A phenylalanine on a β-strand, with helices close by, marks the site that this nanobody addresses on a glutaredoxin-like protein from Bilateria. Every structure here is predicted, and every binding outcome is inferred from those predictions rather than measured.

Target: MSVLLHLSPRLRAIISSPRRVLGIAHASSSTALPVLTLYTKDPCSLCDQAKARLQPFQGQFHLQEVDITAPENAHWFELYRYEIPVFHFQDQFLCQNRIDTDLLKRALAQYAAQPNECQS

Starting nanobody: EVQLQASGGGFVQPGGSLRLSCAASGYDLSIRAIGWFRQAPGKEREFVSAISLGFIADTYYADSVKGRFTISRDNSKNTVYLQMNSLRAEDTATYYCAPLRRDGDPEEVENYDYWGQGTQVTVSS

In silico complex, binder last:
């Protein structure tokens, strides 16, 4: 019953602050993670290097991998076989041949700033 | 091959405004940007402005037009616009739009092809 009265001032300050931060976040941005698509194959050492550079961004996007050599992906093979790794963000071209992390940061920031509508 | 249609030219007084349009039937994924170039009689075709077509829309401007011209795009209409404000006599030219395929410097004319007919802009008192 009186457990909250024994909390340190530092813990009480943390508890009393989160509502303002959460309120601002809920008011201003979409809650759905964006999709980052990697067009790749096995083996692809450049693709593996690009994925390793994505580690600092863990949790900021949903990674979707597309094997361009799969029979159902013949369209992507024709477009991208000499360009992999190729990245799309929200189904739109982002970068190719490597991951451009500065460009990814810009894309994540732009996505977070948008209204709650899918880009077309 | 992609077909681009430039339109919106005309006669305007110095200080006036025009908006050019570059419309396509559709963009294929090999097109990375749309560029505007202009050519006055007796001069070479020169870069004006470009806009990338990916998720991030990066814009590029020749120094002579910065602050006066604004490039934009409407993905739902497959159209790129060039808003030209504070027009001067030196802006008189035929304006062309063209696709930039894959990798290439968006300011270099030799990286563009499939030049359609241009649209005439004439700035005169």
């Amino acid at each position: 019953m009186s457990v909250l009265l024994h909390l340190s001032p530092r813990l009480r300050a943390i508890i009393s602050s989160p509502r303002r931060v959460l309120g601002i976040a809920h008011a201003s941005s979409s809650t759905a993670l964006p999709v980052l698509t990697l067009y790749t194959k096995d083996p692809c050492s450049l693709c593996d290097q690009a994925k390793a550079r994505l580690q600092p961004f863990q949790g900021q996007f949903h990674l979707q991998e597309v094997d361009i050599t799969a029979p159902e992906n013949a369209h992507w093979f024709e477009l991208y076989r000499y360009e992999i790794p190729v990245f799309h963000f929200q189904d739109q071209f982002l970068c190719q041949n490597r991951i451009d992390t500065d460009l990814l940061k810009r894309a994540l920031a732009q996505y977070a700033a948008q209204p709650n509508e899918c880009q077309s | 091959e992609v077909q681009l249609q430039a339109s919106g030219g005309g006669f305007v007084q110095p200080g006036g405004s025009l908006r050019l349009s570059c419309a396509a039937s559709g963009y294929d994924l090999s097109i990375r940007a749309i560029g505007w170039f202009r050519q006055a009689p007796g001069k070479e075709r020169e870069f004006v402005s470009a806009i990338s077509l990916g998720f991030i829309a990066d814009t590029y401007y020749a120094d002579s037009v910065k602050g006066r011209f604004t490039i934009s795009r409407d993905n739902s209409k497959n159209t790129v616009y060039l808003q030209m404000n504070s027009l001067r006599a030196e802006d008189t030219a035929t304006y062309y739009c063209a696709p930039l395929r894959r990798d290439g410097d968006p300011e270099e004319v030799e990286n563009y092809d499939y030049w359609g007919q241009g649209t005439q802009v004439t700035v005169s008192s």

Numbering runs sequentially along each chain, without an antibody scheme. The phenylalanine is target F93. Binder F55, in CDR2, pairs backbones with it, while binder R32, in CDR1, rests against it. Each step makes swaps in the reference, the best nanobody so far.

## Step 1: R32H/L53E/I56R

Binder R32 lies against target F93 and hydrogen-bonds to Q96, L53 grazes target Q92, and I56 sits on target L103, R106 and A107. With the swaps, predicted binding is far weaker, and no reliable pose emerges. An arginine beside target R106 may be repelled, though the other swaps could also be responsible.

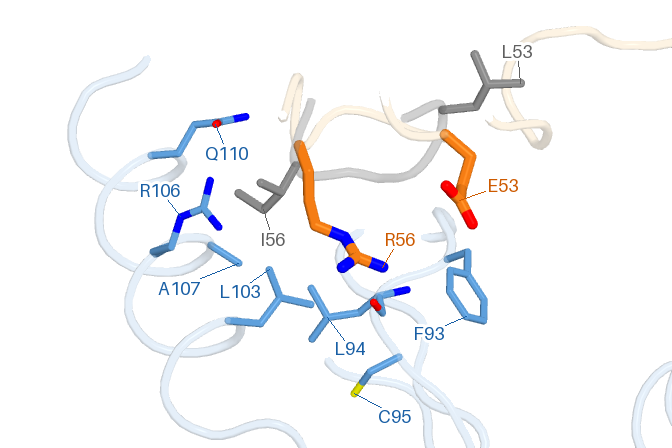
I56R/L53E overlaid on the reference pose near target F93, L103 and R106, with old side chains gray, new ones orange and target residues blue. Each close-up shows one of several predicted models, with close polar atoms joined by dashes; some don't hold up in repeat predictions, and the text doesn't count them.

## Step 2: R32L/F55T/R102L

Besides R32, this step replaces F55, which nestles among target F89, Q90, Q92, A107 and Q110, and R102, which hydrogen-bonds to the target's L79 backbone. The variant is much less likely to bind, by the model, and cannot be placed with confidence. Threonine probably cannot fill the ring's space, and leucine side chains form no hydrogen bonds.

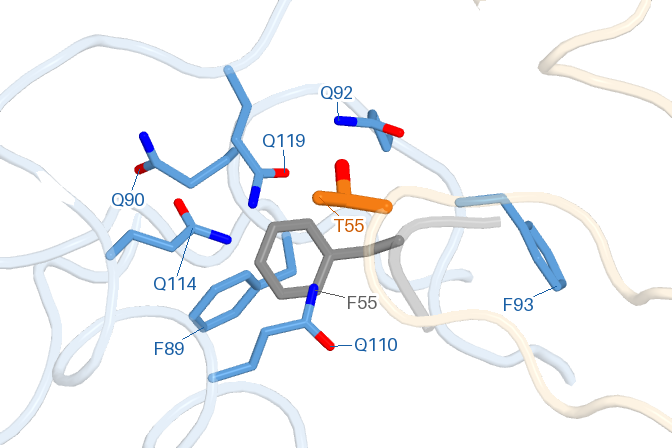
F55T overlaid on the reference pose beside target F89, Q92 and Q110.

## Step 3: G54H/F55S/R102Y

Binder G54, which brushes target Q92 and F93, changes along with the F55 ring and R102, the partner of target L79. The result is far inferior by the score. Without a dependable pose the cause is uncertain, but serine would surrender most of the ring's packing.

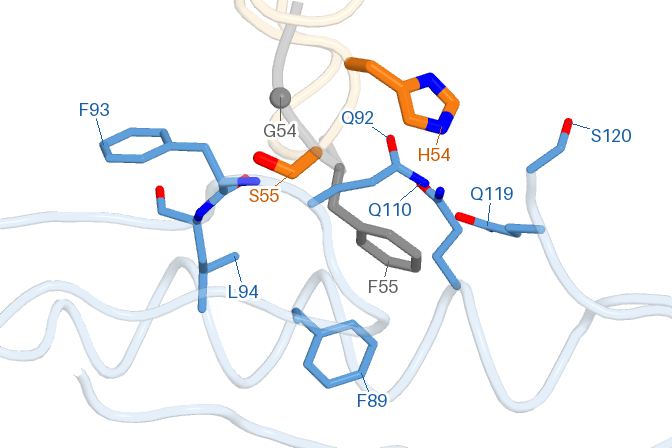
F55S/G54H overlaid on the reference pose near target F89, F93 and L94.

## Step 4: R32T/F55M/D103T

Binder R32 and F55 both meet target F93, whereas D103 only skims target Q96 and N97. The modelled interface deteriorates sharply, leaving no settled pose. Methionine is hydrophobic but flexible, and may substitute poorly for a flat ring. Shortening R32 may add to the loss.

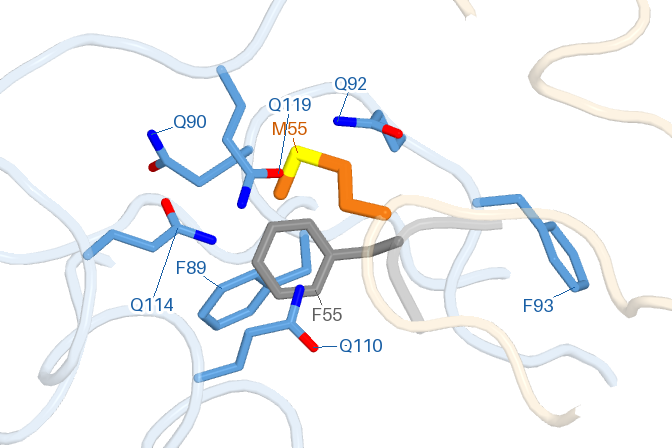
F55M overlaid on the reference pose among target F89, Q90 and Q110.

## Step 5: D28T/F55Y/D58Y

Binder D28 has no steady contact, F55 lies between the target's strands and a helix, and D58 forms a salt bridge with target R106. Predicted binding is stronger, and this variant becomes the reference.

Y55 keeps the ring's contacts and adds a hydrogen bond to target Q114. Y58 trades the salt bridge for packing and a hydrogen bond with R106. The pose shifts: binder N75 bonds to target Q92, binder R102 meets target E83, and binder L29 leaves target L79. Adding a hydroxyl while keeping the ring plausibly suits this glutamine-lined pocket, although no swap is isolated.

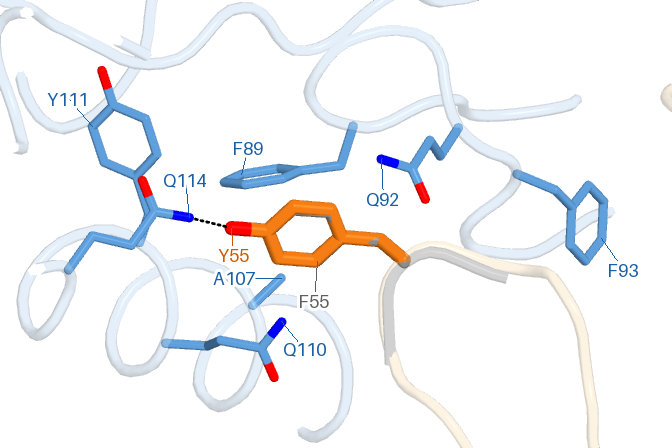
F55Y among target F89, F93, Q110 and Q114.

## Step 6: L29W/Y55L

Binder L29 touches target W76, and Y55 occupies the pocket beside target F89. Replacing both makes predicted binding much weaker. No trustworthy pose remains, perhaps because leucine lacks the ring's reach or tryptophan crowds CDR1.

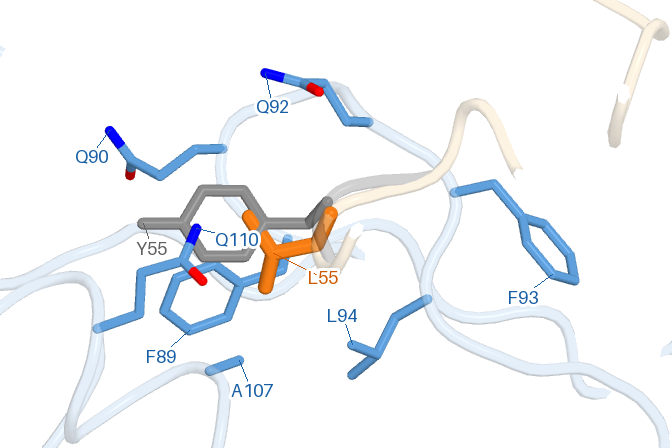
Y55L overlaid on the reference pose near target F89, Q92 and A107.

## Step 7: S30R/Y58D

Binder S30 scarcely reaches target L79, while Y58 leans on and hydrogen-bonds to target R106. The modelled interface improves, and both swaps are carried forward.

R30 lies against target L79, binder L29 regains its contact there, and D58 restores the salt bridge. Arginine's long aliphatic stem may cover leucine better than serine can, and aspartate complements R106 in charge. The reversion hints that Y58 was not what helped in step 5.

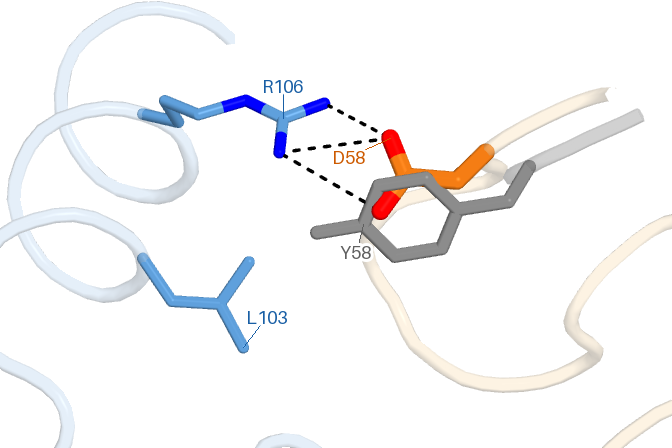
Y58D beside target L103 and R106.

## Step 8: R32V/G54F/D58E

Binder R32 holds target F93 and Q96, G54 sits lightly against the same strand, and D58 pairs with target R106. By the score, the variant is greatly inferior. The binder moves, with V32 on target L7, F54 on L7 and F93, and E58 on I15. Added bulk at position 54 and the lost arginine may together dislodge it.

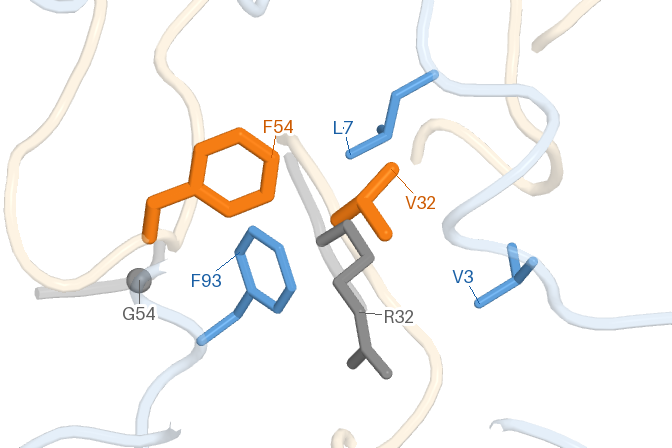
R32V/G54F near target V3, L7 and F93, with the old binder overlaid on the new pose.

## Step 9: R30K/G54L/Y55N

Binder R30 covers target L79, G54 borders target F93, and Y55 fills its pocket, now bonding to the target's Y111 backbone. The model finds this variant far less likely to bind and gives it no firm placement. Asparagine offers hydrogen bonds but probably too little packing surface.

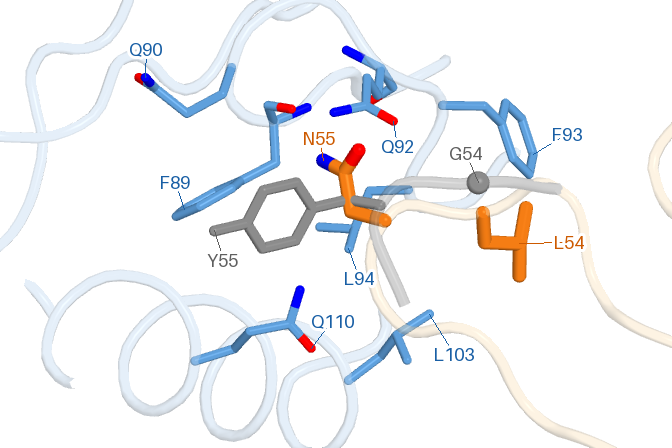
Y55N/G54L overlaid on the reference pose near target F89, F93 and Q110.

## Step 10: R32K/G54D/Y55L

Binder R32, G54 and Y55 all adjoin target F93. Predicted binding weakens greatly, and the pose is uncertain. Lysine preserves the charge but not arginine's flat, hydrogen-bonding head, and the loss of the tyrosine ring is again a likely contributor.

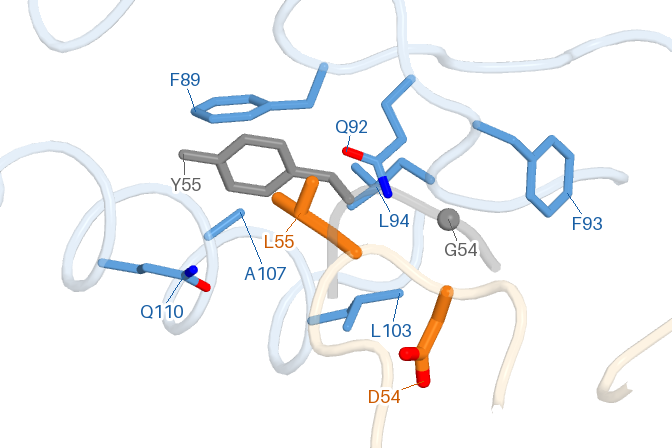
Y55L/G54D beside target F89, Q92 and F93.

## Step 11: Y55H/I56P/R102A

Binder Y55 pairs backbones with target F93, I56 rests on the target helix from L103 to Q110, and R102 now lacks a steady partner. The modelled interface deteriorates severely, with no convincing pose. Histidine is smaller and more polar than tyrosine, and the adjacent proline could distort CDR2.

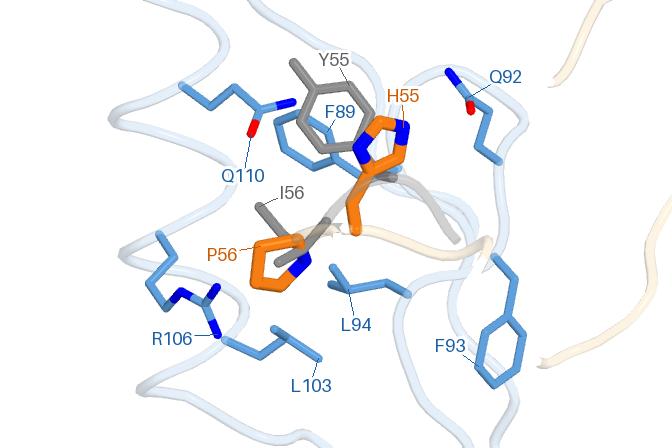
Y55H/I56P overlaid on the reference pose near target F93, L103 and R106.

## Step 12: G54A/Y55P

Binder G54 grazes the target strand to which the Y55 backbone bonds. The swaps leave a design far inferior by the score, with its placement unresolved. Proline has neither an aromatic ring nor a backbone NH, so it may disrupt both packing and strand pairing.

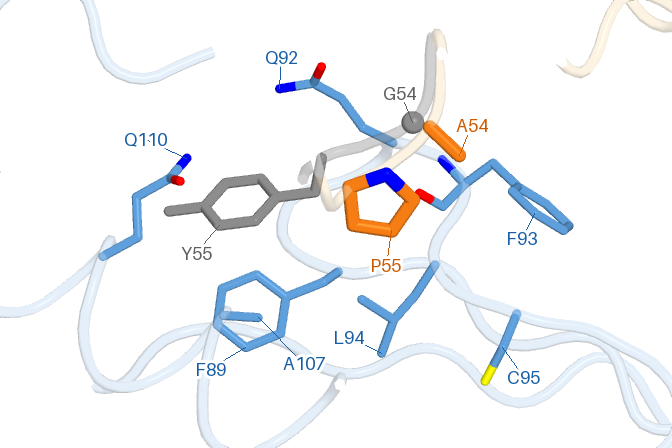
Y55P/G54A overlaid on the reference pose beside target Q92, F93 and L94.

## Step 13: R102Y/E108I

Neither R102 nor E108, both in the binder's CDR3, contacts the target steadily. Predicted binding strengthens, making this the new reference.

Y102 settles against target F93, C95 and Q96 and hydrogen-bonds to the Q96 backbone, while I108 finds no steady partner. Binder L29, Y55 and N75 lose their links to target W76, Y111 and Q92, respectively. The new ring is the likelier source of the gain, though it is not tested alone. R102Y also appeared in step 3, where the accompanying CDR2 swaps probably overwhelmed any benefit.

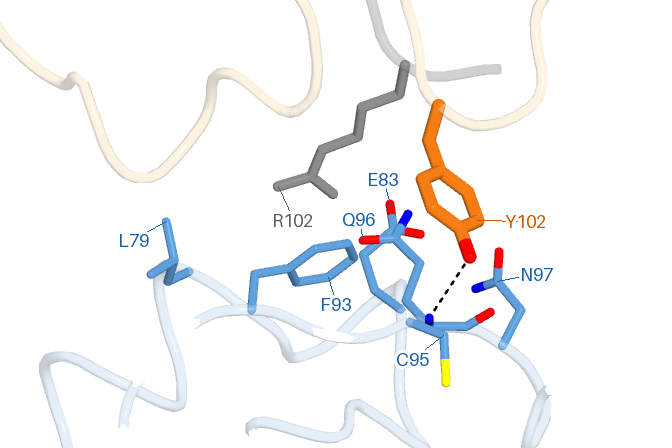
R102Y beside target F93, C95 and Q96.

## Step 14: G54S/G104R

Binder G54 makes glancing contact with target Q92 and F93, and G104 has no steady contact. This variant is less likely to bind, by the model. S54 hydrogen-bonds to the target backbone at F93 and L94 and touches L94, while R104 stays unengaged. The pose shifts, drawing Y55 off target Q90 and Y102 off target F93 and C95, which may outweigh the new bonds.

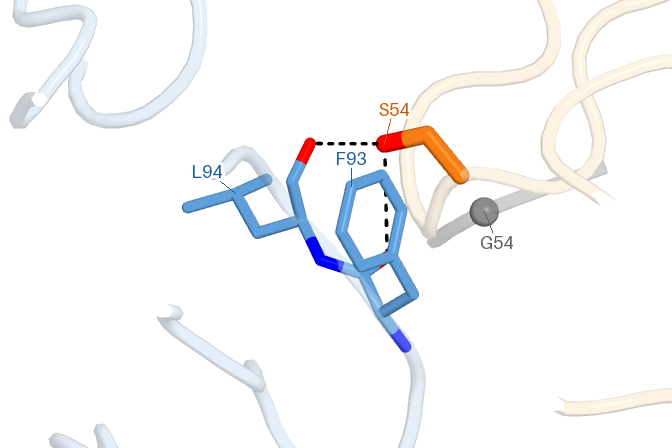
G54S beside target F93 and L94.

## Step 15: I31L/G54S

Binder G54, at the edge of the target strand, now changes with I31, which has no steady contact. Predicted binding is about the same, so the reference stays. L31 gains no partner. S54 makes the same bonds as before, but Y55 loses its contact with target Q90 and its backbone bond to Q110. Serine thus looks like an even trade, suggesting that G104R drove the decline in step 14.

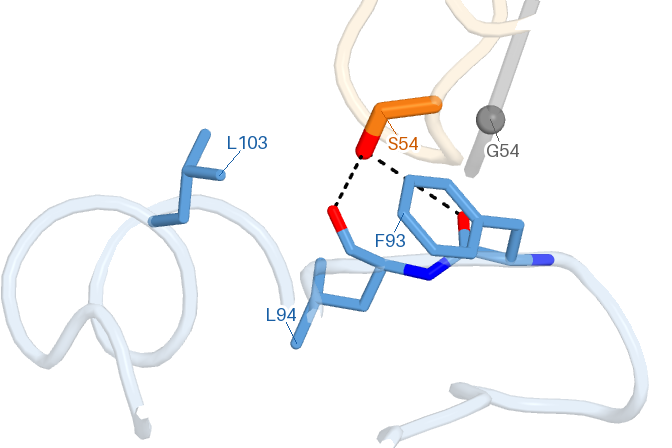
G54S near target F93, L94 and L103.

## The resulting design

The best design comes from step 13. It carries D28T/S30R/F55Y/R102Y/E108I, its interface is modelled with confidence, and its predicted binding is far stronger than at the start.

Final nanobody: EVQLQASGGGFVQPGGSLRLSCAASGYTLRIRAIGWFRQAPGKEREFVSAISLGYIADTYYADSVKGRFTISRDNSKNTVYLQMNSLRAEDTATYYCAPLRYDGDPEIVENYDYWGQGTQVTVSS

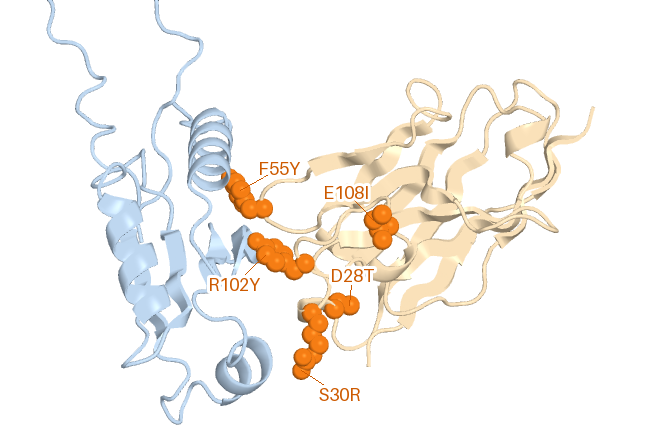
The final complex, with the target pale blue, the binder pale orange and side chains that differ from the start as orange spheres.

The predictions favor a binder that surrounds target F93. Tyrosine at position 55 fills the neighboring pocket and pairs with the strand, while arginine at 32 and tyrosine at 102 each join packing on F93 to a hydrogen bond with target Q96. On one flank, hydrophobic I56 covers the target helix and acidic D58 meets target R106. On the other, binder L29 and R30 offer aliphatic surface to target L79.

The predictions disfavor replacing the phenylalanine or tyrosine at 55, altering R32, or putting arginine or proline at 56, although each was tried only alongside other swaps. They also favor keeping glycine at 104 and a small residue at 54, where serine appears tolerated but brings no net gain.